Designing a minibinder against a greasy helical groove with charged edges

Some sites on a protein ask for two kinds of chemistry at once. This one is built mostly from helices. Its floor is lined with leucine, phenylalanine, tyrosine and alanine, which favor greasy partners, while arginines and glutamates around it favor opposite charges. A binder has to fill the groove without burying a charge that has no partner, and still answer the charges at the edge.

The target is the Mini-circle protein from Streptomyces, and the binder is a small helical protein. All structures and effects here were computed from models and interface scores, not measured by experiment. Each step makes one or more edits to the best design so far, called the parent.

Target sequence: MPSGWSPLELLKHLAYVERRWLRWGFLGEEMDERTAWGDDDPESGRWQVREDESPAQIRDLFARECAHSRRIVAAAGLQDRAADTGRFPPPAEPPTLSWILFHVLQEYARHAGHLDVVRELTDGRVGE

Starting binder sequence: QITIEELFAKLTAIAKRIFADDPDDPAFKKVLNASDESSEEQIAVIALDLIRYGFENPDDDYPLSDEDFDIIRQAVKYLKKDNFKKR

Computed backbone of the complex, before any changes:
Amino acid sequence: MPSGWSPLELLKHLAYVERRWLRWGFLGEEMDERTAWGDDDPESGRWQVREDESPAQIRDLFARECAHSRRIVAAAGLQDRAADTGRFPPPAEPPTLSWILFHVLQEYARHAGHLDVVRELTDGRVGE
Amino acid sequence: QITIEELFAKLTAIAKRIFADDPDDPAFKKVLNASDESSEEQIAVIALDLIRYGFENPDDDYPLSDEDFDIIRQAVKYLKKDNFKKR
């Protein structure tokens, strides 16, 4: 498989992107790095779906993290700065919500191209 | 080529179609009620919520067309300049 990504692996990765930037980042929800990054080795750059994780569990995880993010955005101003209790503790200068959302958008946009490629390769023929 | 006003209008049109049955979507409401945010910030919010929605619905009920994705990609390209206020 040329891309090397499965749709579920991508979805799990994006769930943790949401958690790291919004819950841990902007909201400053206290959590350790393992909770924020999941079980995968960050140096590999890939989130693995474990044998005991079903498609339904991964979709539910992603939906829950997205729901958290939507609630956070609804309750805040775009120029509000991230809390200092999570990902951006002192002495770092915490970013604004709008800056965070732009970086999350970039992450999705990068993977949107991957998802299109994976779909094309999994069905075997494109535009035939 | 595309102006920020055209891009915002196109993104808004997509959002109105996608969220027609969910008028309480927080991101869409935030864009509609944003009087103090710049157009770039509004574009980031609406584009992110649209693409997030697309990933939430990846099967045959997929609500975003190839044209919709092209508009979202244009939003990301437009925003790649380091124009966002970090501080």

Step 1 combines F28I, E37V, R52Q and V76I. In the parent, Phe28 has no steady contact. Glu37, in a loop, rests on the target's Leu78. Arg52, on helix 3, forms a salt bridge with the target's Glu18 and lies against Cys66, Tyr108 and the like-charged Arg70. Val76, on helix 4, touches the target's Leu105 and Ala109. Checked in silico, the set looks like a binder downgrade, so the parent stays. Gln52 keeps a hydrogen bond to Glu18 and its contact with Tyr108, but gives up the charge pairing. Val37 and Ile76 keep their old neighbors. The lost charge may matter, but four edits share this result.

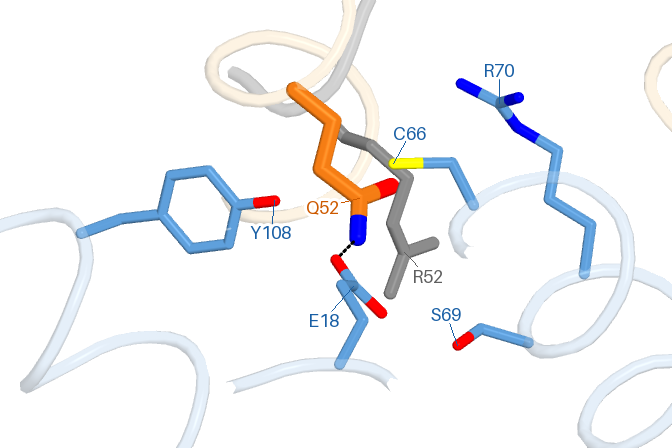
R52Q, with the old side chain in gray, the new one in orange and the target's Glu18, Cys66, Ser69, Arg70 and Tyr108 in blue. The close-ups each come from a single predicted structure, whose polar contacts are dashed; some don't hold up in repeat predictions, and the text doesn't count them.

Step 2 pairs E56M with L79I. The binder's Glu56, on helix 3, lies against the target's Phe62 and Cys66 and forms a salt bridge with Arg70. Leu79, on helix 4, sits on the target's Phe102. The binder bearing both edits is predicted to stick to the target about as well as the running best, and the parent is kept. Met56 loses the salt bridge but holds Phe62 and Cys66 and adds Ala63; Ile79 stays on Phe102. Extra greasy contact from Met56 may offset the missing charge pair.

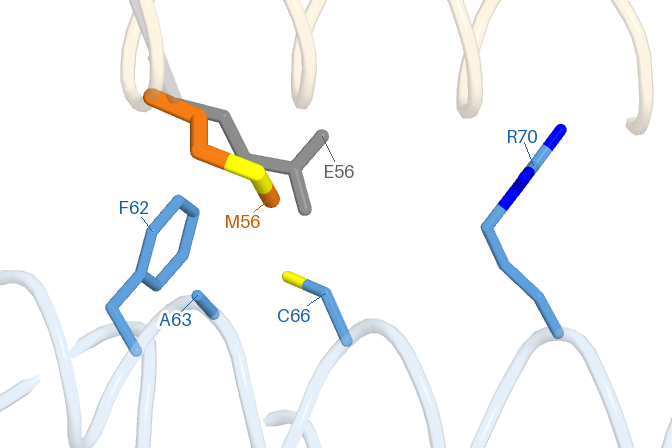
E56M beside the target's Phe62, Ala63, Cys66 and Arg70.

Step 3 brings P26F, L48A, R52S and Y53F. Pro26 touches the target's Ala74, and Leu48 sits among Leu101, Val104, Leu105 and Tyr108. Arg52 has the Glu18 salt bridge described above, and Tyr53 only grazes Arg70. The modelled interaction between the target and this variant suffers badly, and the parent stays. The model no longer settles on a dependable placement, so new contacts can't be read. One plausible factor is that Ala48 and Ser52 are both too short to replace what they remove, but the edits weren't separated.

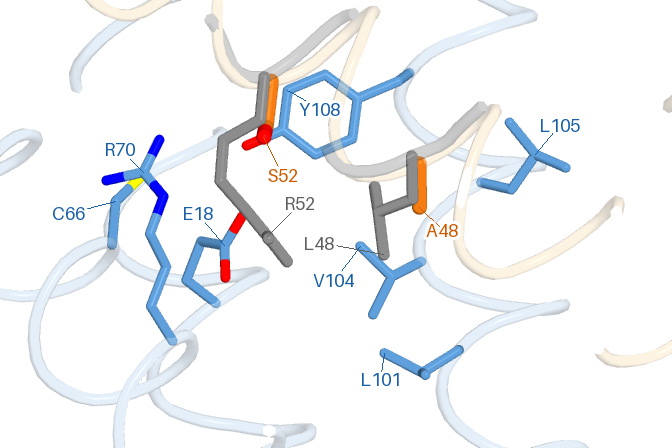
R52S and L48A, with the target's Glu18, Cys66, Arg70, Leu101, Val104, Leu105 and Tyr108.

Step 4 tries R52N, F55D, V76I and R87Y. Phe55, on helix 3, is surrounded by the target's Leu10, Leu11, Leu14, Phe62, Tyr108 and Leu115. Arg87, near the binder's end, forms a salt bridge with the target's Glu93 and a hydrogen bond from its backbone to Arg81. Arg52 and Val76 have the contacts given in step 1. Let's talk about the combination: it is predicted to hurt binding severely, and the parent is unchanged. Again there is no trustworthy placement to inspect. Asp55 would put a negative charge where a ring sat among greasy side chains, a likely contributor though not an isolated one.

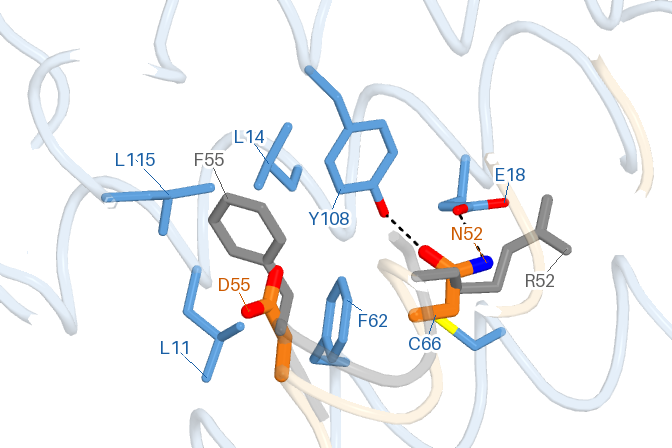
F55D and R52N near the target's Leu11, Leu14, Glu18, Phe62, Cys66, Tyr108 and Leu115.

Step 5 makes Y53W, R73E, F84M and K86V. Tyr53 and Arg73 merely brush the target's Arg70 and Ala112. Phe84, in the closing loop, touches Ser98, Trp99 and Phe102. Lys86 lies on Pro95 and Trp99 and shares a backbone hydrogen bond with Thr96. The four-edit variant is no gain and no loss by prediction, and the parent carries on. Met84 still reaches Ser98 and Phe102, while Val86 keeps only a faint touch on Trp99. Methionine is greasy like phenylalanine, which may be why much of that contact survives.

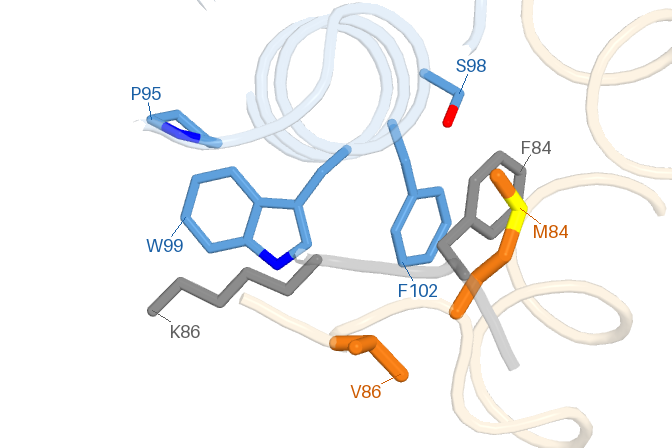
K86V and F84M with the target's Pro95, Ser98, Trp99 and Phe102.

Step 6 makes F69M and K77R, both on helix 4, where neither old residue has a steady contact with the target. Given these edits, the model would expect binding that is improved, so both are carried forward into a new parent. Met69 now touches the target's Leu115, while Arg77 still touches nothing steadily. Elsewhere, the binder's Phe55 gains His111, but the closing loop loses its hydrogen bonds to Thr96. The new greasy contact at Leu115 is a reasonable explanation, though K77R can't be ruled out as a contributor.

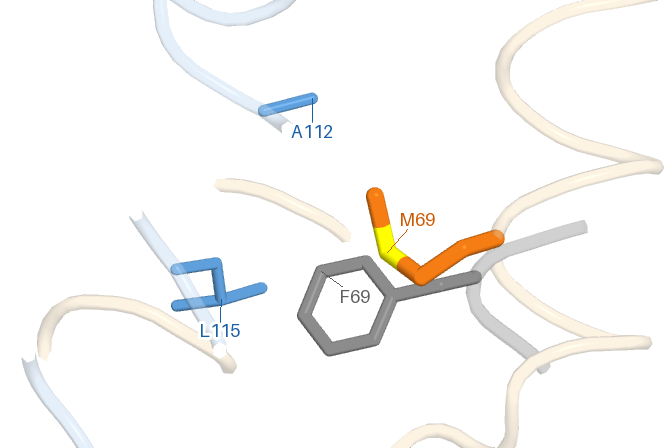
F69M with the target's Ala112 and Leu115.

Step 7 puts D49N, R52D, K80Q and F84Y into the new parent. Asp49 has a salt bridge with the target's Arg70, and Arg52 still has its own with Glu18. Lys80 grazes Phe102 and Gln106, and Phe84 sits on Phe102. Checked in silico, the combination looks like a large binder downgrade, and the parent stays. No reliable placement emerges. Asp52 would bring a negative charge toward the negative Glu18, and that repulsion may be part of the trouble.

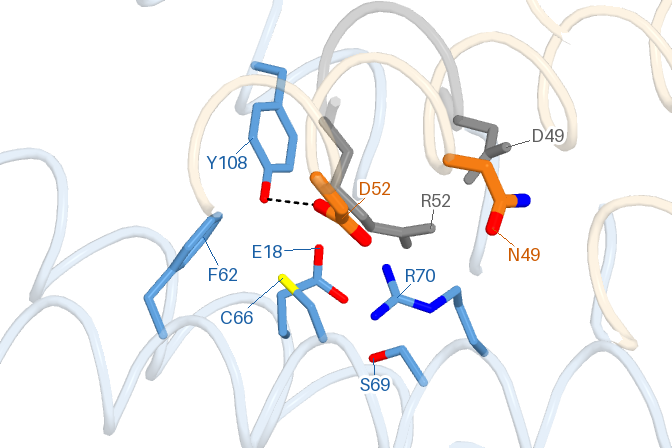
R52D and D49N with the target's Glu18, Phe62, Cys66, Ser69, Arg70 and Tyr108.

Step 8 combines D24S, E37V, A44L and P58F. Asp24 and Glu37 have no steady contact in this parent. Ala44, on helix 3, brushes the target's Leu105, and Pro58, in a loop, rests on Arg119 and Thr122. The binder bearing all four is predicted to stick to the target better than the running best, and all four are carried forward. Leu44 now reaches Ser98, Leu101, Phe102 and Leu105. Phe58 moves onto Pro7, Leu11 and Leu115, and its backbone hydrogen-bonds to Arg119. Larger greasy side chains filling greasy surface probably help, but the edits arrived together.

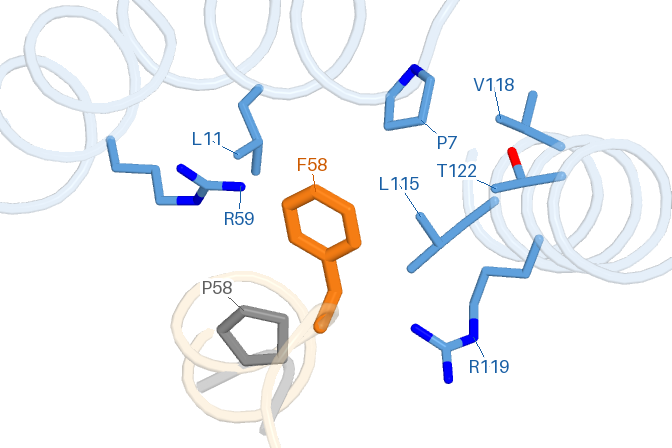
P58F with the target's Pro7, Leu11, Arg59, Leu115, Val118, Arg119 and Thr122.

Step 9 tests I4P, R52Q, L79N and K80Q. Ile4, on helix 1, has no steady contact. Arg52 keeps its salt bridge with the target's Glu18, and Leu79 and Lys80 both lie on Phe102. The modelled interaction with the target suffers heavily, so the parent stays. Yet Gln52 still hydrogen-bonds to Glu18, and Asn79 and Gln80 still touch Phe102. Polar Asn79 is a poorer match for that ring than leucine, but the contacts alone don't account for so large a drop.

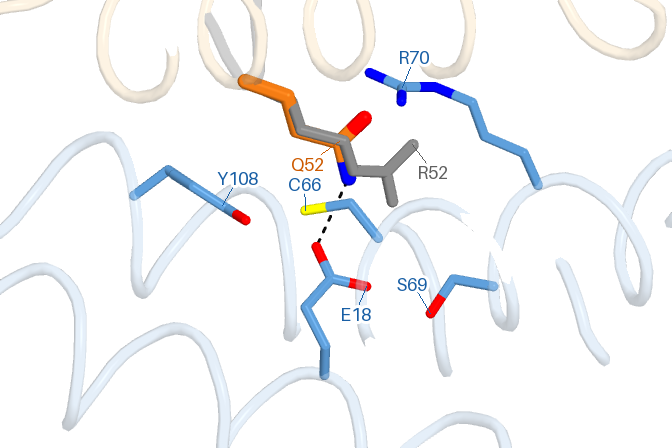
R52Q in the step 9 variant, with the target's Glu18, Cys66, Ser69, Arg70 and Tyr108.

Step 10 offers A47Q, L48F, Y62I and R87F. Ala47 touches the target's Leu105, and Leu48 fills the space among Leu101, Val104, Leu105 and Tyr108. Tyr62, in a loop, lies on Leu115 and Arg119. The side chain of Arg87 hydrogen-bonds to the backbone of Glu93. Let's talk about the set: it is predicted to hurt binding to the target badly, and the parent remains. Gln47 and Phe48 hold their old neighbors, and Phe87 finds Ser98, Trp99 and Phe102. Ile62 loses Leu115 and only skims Arg119. The listed contacts don't explain the size of the loss.

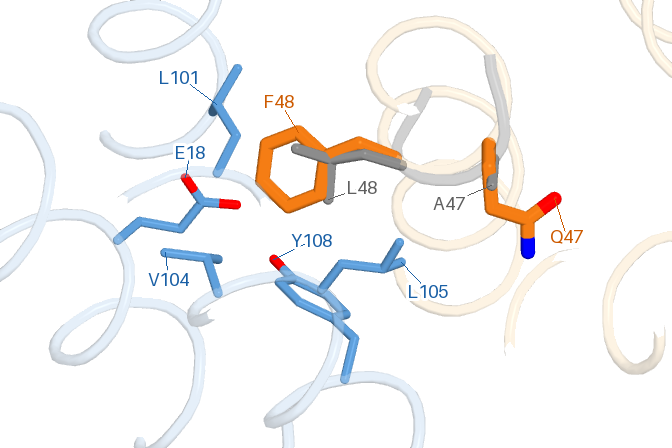
L48F and A47Q with the target's Glu18, Leu101, Val104, Leu105 and Tyr108.

Step 11 makes D25N, A27E, R52K and F84Y. Asp25, in a loop, forms a salt bridge with the target's Arg70, and Ala27 rests on Val73 and Ala74. Arg52 pairs with Glu18, and Phe84 touches Ser98 and Phe102. The variant is no gain, no loss in the model, and the parent stays. Asn25 lets go of Arg70, while Glu27 now touches it along with Val73. Tyr84 keeps its predecessor's contacts. Lys52 keeps the salt bridge with Glu18, as expected of a side chain with the same positive charge.

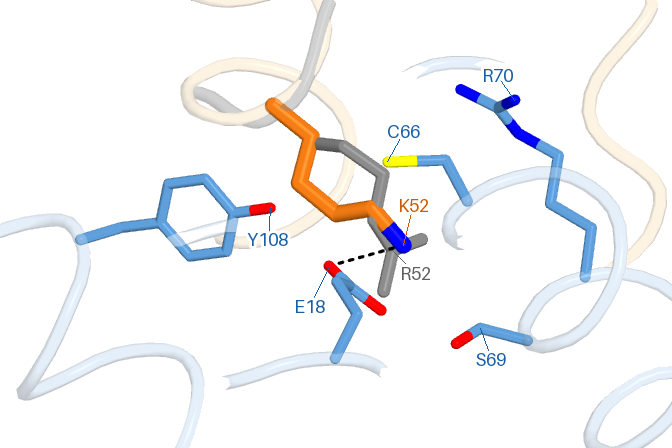
R52K with the target's Glu18, Cys66, Ser69, Arg70 and Tyr108.

Step 12 is I51L, R52H, F84V and R87L. Ile51, on helix 3, touches the target's Tyr108. The other old residues are familiar: Arg52 on Glu18, Phe84 on Ser98 and Phe102, Arg87 on the backbone of Glu93. Given this set, the model would expect binding that is diminished, so the parent holds. Leu51 stays on Tyr108, and His52 hydrogen-bonds to Glu18. Leu87 moves to Phe102, but Val84 has no steady contact left. Valine is smaller than phenylalanine, which may explain that lost grip.

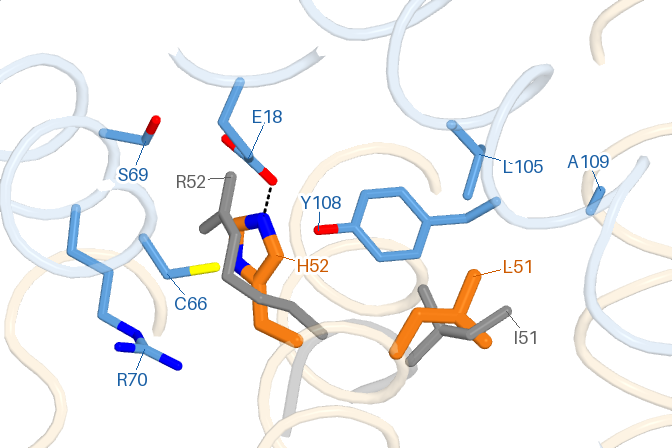
R52H and I51L with the target's Glu18, Cys66, Ser69, Arg70, Leu105, Tyr108 and Ala109.

Step 13 changes K30A, V76I, L79A and K86R. The side chain of Lys30, on helix 2, hydrogen-bonds to the backbone of the target's Ala74 and Ala76. Val76 touches Leu105, Leu79 touches Phe102, and Lys86 only brushes Trp99. Checked in silico, this looks like a severe binder downgrade, and the parent is retained. Ala30 touches nothing steadily, and nearby Asp25 loses Arg70. Ile76 adds Ala109, and Ala79 still meets Phe102. Alanine can't make the side-chain hydrogen bonds that lysine did, a likely part of the cost.

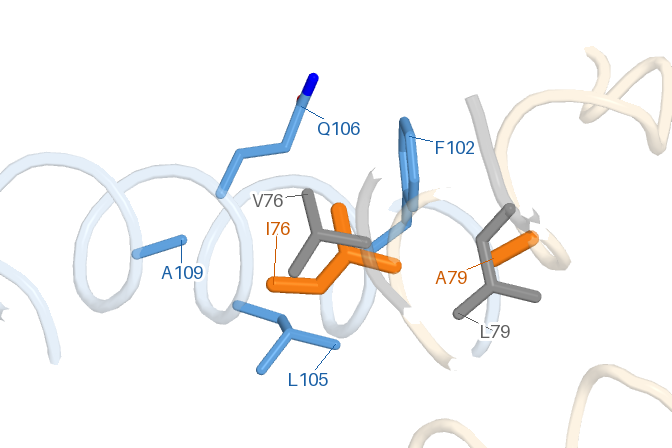
V76I and L79A with the target's Phe102, Leu105, Gln106 and Ala109.

Step 14 carries D25Y, R52Q, Q74E and K80Q. Asp25 and Arg52 have their salt bridges with the target's Arg70 and Glu18, Gln74 has no steady contact, and Lys80 lies on Phe102. The binder bearing these edits is predicted to stick to the target about as well as the running best, which stays in place. Tyr25 still covers Arg70 without the salt bridge, Gln52 hydrogen-bonds to Glu18, and Gln80 remains on Phe102. Neutral Gln52 therefore seems tolerable in this company, perhaps because it still answers Glu18.

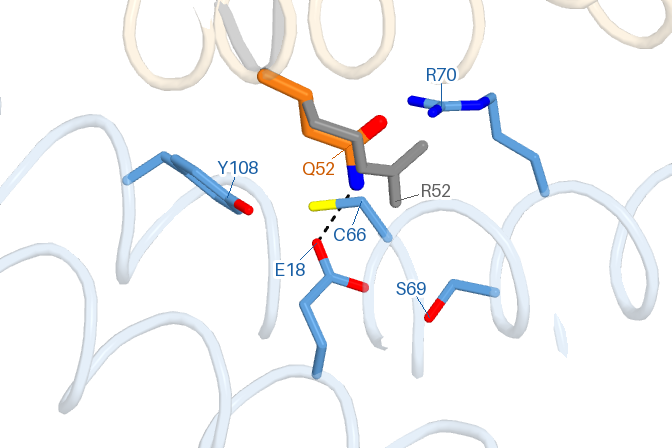
R52Q in the step 14 variant, with the target's Glu18, Cys66, Ser69, Arg70 and Tyr108.

Step 15 joins A47L and D59G. Ala47 touches the target's Leu105, and Asp59, in a loop, forms a salt bridge with Arg59. The modelled interaction with the target suffers, and the parent stays. Leu47 remains on Leu105 without reaching further. Gly59 makes a backbone hydrogen bond to Thr122, but the salt bridge is gone. Losing a negative charge beside a target arginine is a plausible cause, though A47L may share the blame.

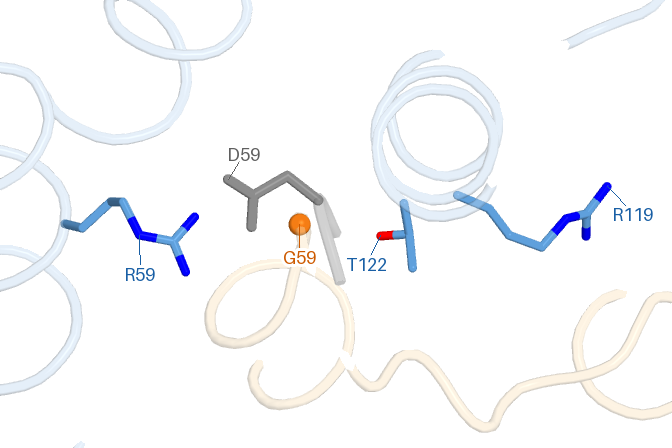
D59G with the target's Arg59, Arg119 and Thr122.

Step 16 pairs D25Y with K86R. Asp25 has its salt bridge with the target's Arg70, and Lys86 brushes Trp99. Let's talk about the pair: it isn't predicted to change binding to the target noticeably, and the parent goes on. Tyr25 stays against Arg70, and Arg86 grazes Thr96 as well as Trp99. The binder's Asp49 also loses its salt bridge with Arg70. Contact with the tyrosine ring may make up for some of the lost charge pairing.

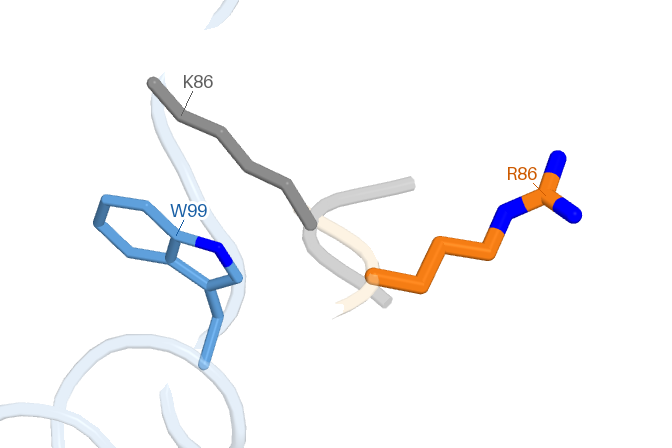
K86R near the target's Trp99, with the old binder laid onto the new pose.

Step 17 makes E41R and L79Q. Glu41, on helix 3, touches the target's Leu78 and hydrogen-bonds to Gln79, while Leu79 lies on Phe102. The two-edit variant is a drop, predicted to bind the target far worse, so the parent stays. Arg41 touches Leu78, Gln79 and Ser98 but no longer has the hydrogen bond. Gln79 of the binder still meets Phe102, though its polar end suits a greasy ring less well, which may contribute.

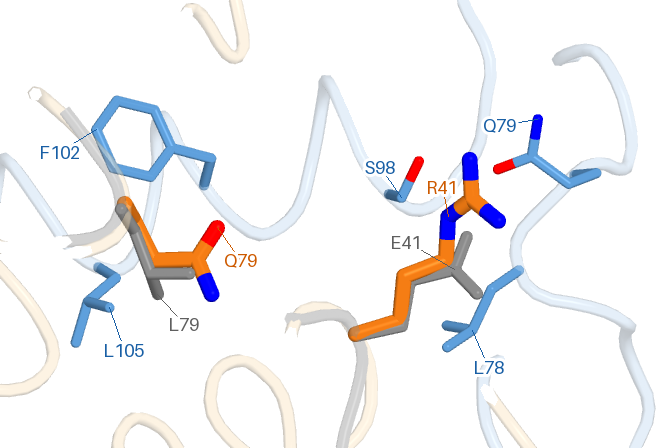
E41R and L79Q with the target's Leu78, Gln79, Ser98, Phe102 and Leu105.

Step 18 brings A27Q, L48W, K86Y and R87I. Ala27 touches the target's Val73 and Ala74, Leu48 sits in its greasy pocket, Lys86 skims Trp99, and Arg87 hydrogen-bonds to the backbone of Glu93. Given these edits, the model would expect binding that is diminished, and the parent is kept. Trp48 gains Ser69 and Val73 but loses Leu105. The side chain of Gln27 bonds to the backbone of Arg70, while Asp25 loses its salt bridge there. Tryptophan may simply be too large for the space leucine filled.

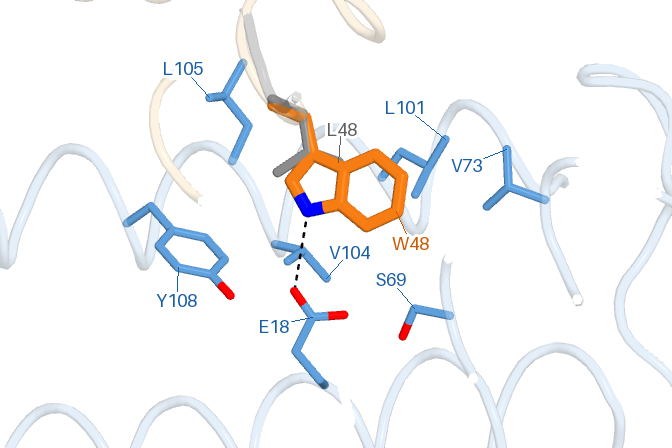
L48W with the target's Glu18, Ser69, Val73, Leu101, Val104, Leu105 and Tyr108.

Step 19 combines E41K, D59V, K86N and R87S. Glu41 hydrogen-bonds to the target's Gln79, Asp59 pairs with Arg59, Lys86 brushes Trp99, and Arg87 holds the backbone of Glu93. Checked in silico, the set looks like a large binder downgrade, and the parent stands. The binder shifts on the target. Lys41 hydrogen-bonds to the backbone of Val73 and Ala76, Val59 barely meets Pro7, and Asn86 and Ser87 hold nothing steadily. Valine can't replace the charge pairing of Asp59, one likely loss among several.

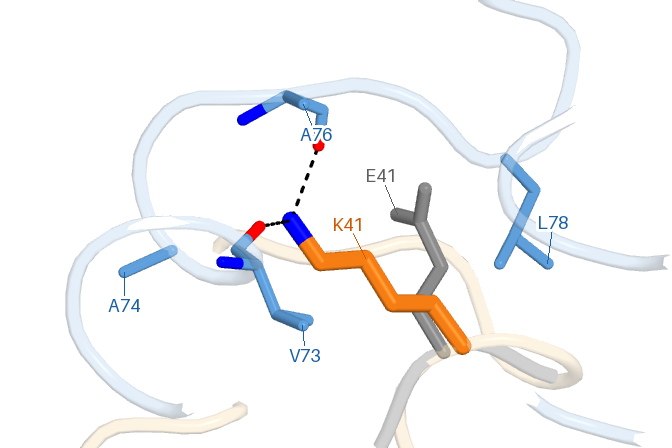
E41K with the target's Val73, Ala74, Ala76 and Leu78, and the old binder laid onto the new pose.

The overall best by prediction is the parent from step 8. It differs from the start by D24S, E37V, A44L, P58F, F69M and K77R.

Final binder sequence: QITIEELFAKLTAIAKRIFADDPSDPAFKKVLNASDVSSEEQILVIALDLIRYGFENFDDDYPLSDEDMDIIRQAVRYLKKDNFKKR

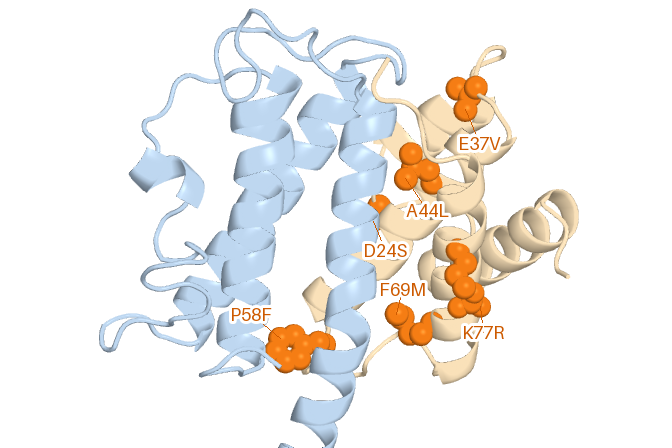
The whole final complex, with the target in pale blue, the binder in pale orange and the side chains that differ from the start as orange spheres.

What does this target want from a binder? The predictions favor a greasy core on helix 3. Phe55 sits among the target's leucines, Phe62 and Tyr108, and no charge should go there. Leu48 fits its pocket: alanine, phenylalanine and tryptophan all came in losing sets. Leu44, Phe58 and Met69 arrived with the gains and suggest filling greasy surface near Phe102 and Leu115. On helix 4, position 79 should stay greasy, since isoleucine was tolerated while alanine, asparagine and glutamine came with large losses.

Around that core, charge should match charge. Position 52 wants a side chain that can answer Glu18: arginine or lysine looks safest, glutamine gave mixed results, and aspartate is best avoided. Asp59 opposite Arg59 and Glu41 beside Gln79 look worth keeping, as does Lys30 for its hydrogen bonds to the target's backbone. The salt bridges to Arg70 seem more forgiving, because edits at Asp25 and Glu56 were tolerated. In the closing loop, position 84 favors a large greasy or aromatic side chain over valine, and every replacement of Arg87 came in a losing set. Most of these edits traveled in groups, so these are leanings to test one at a time, not rules.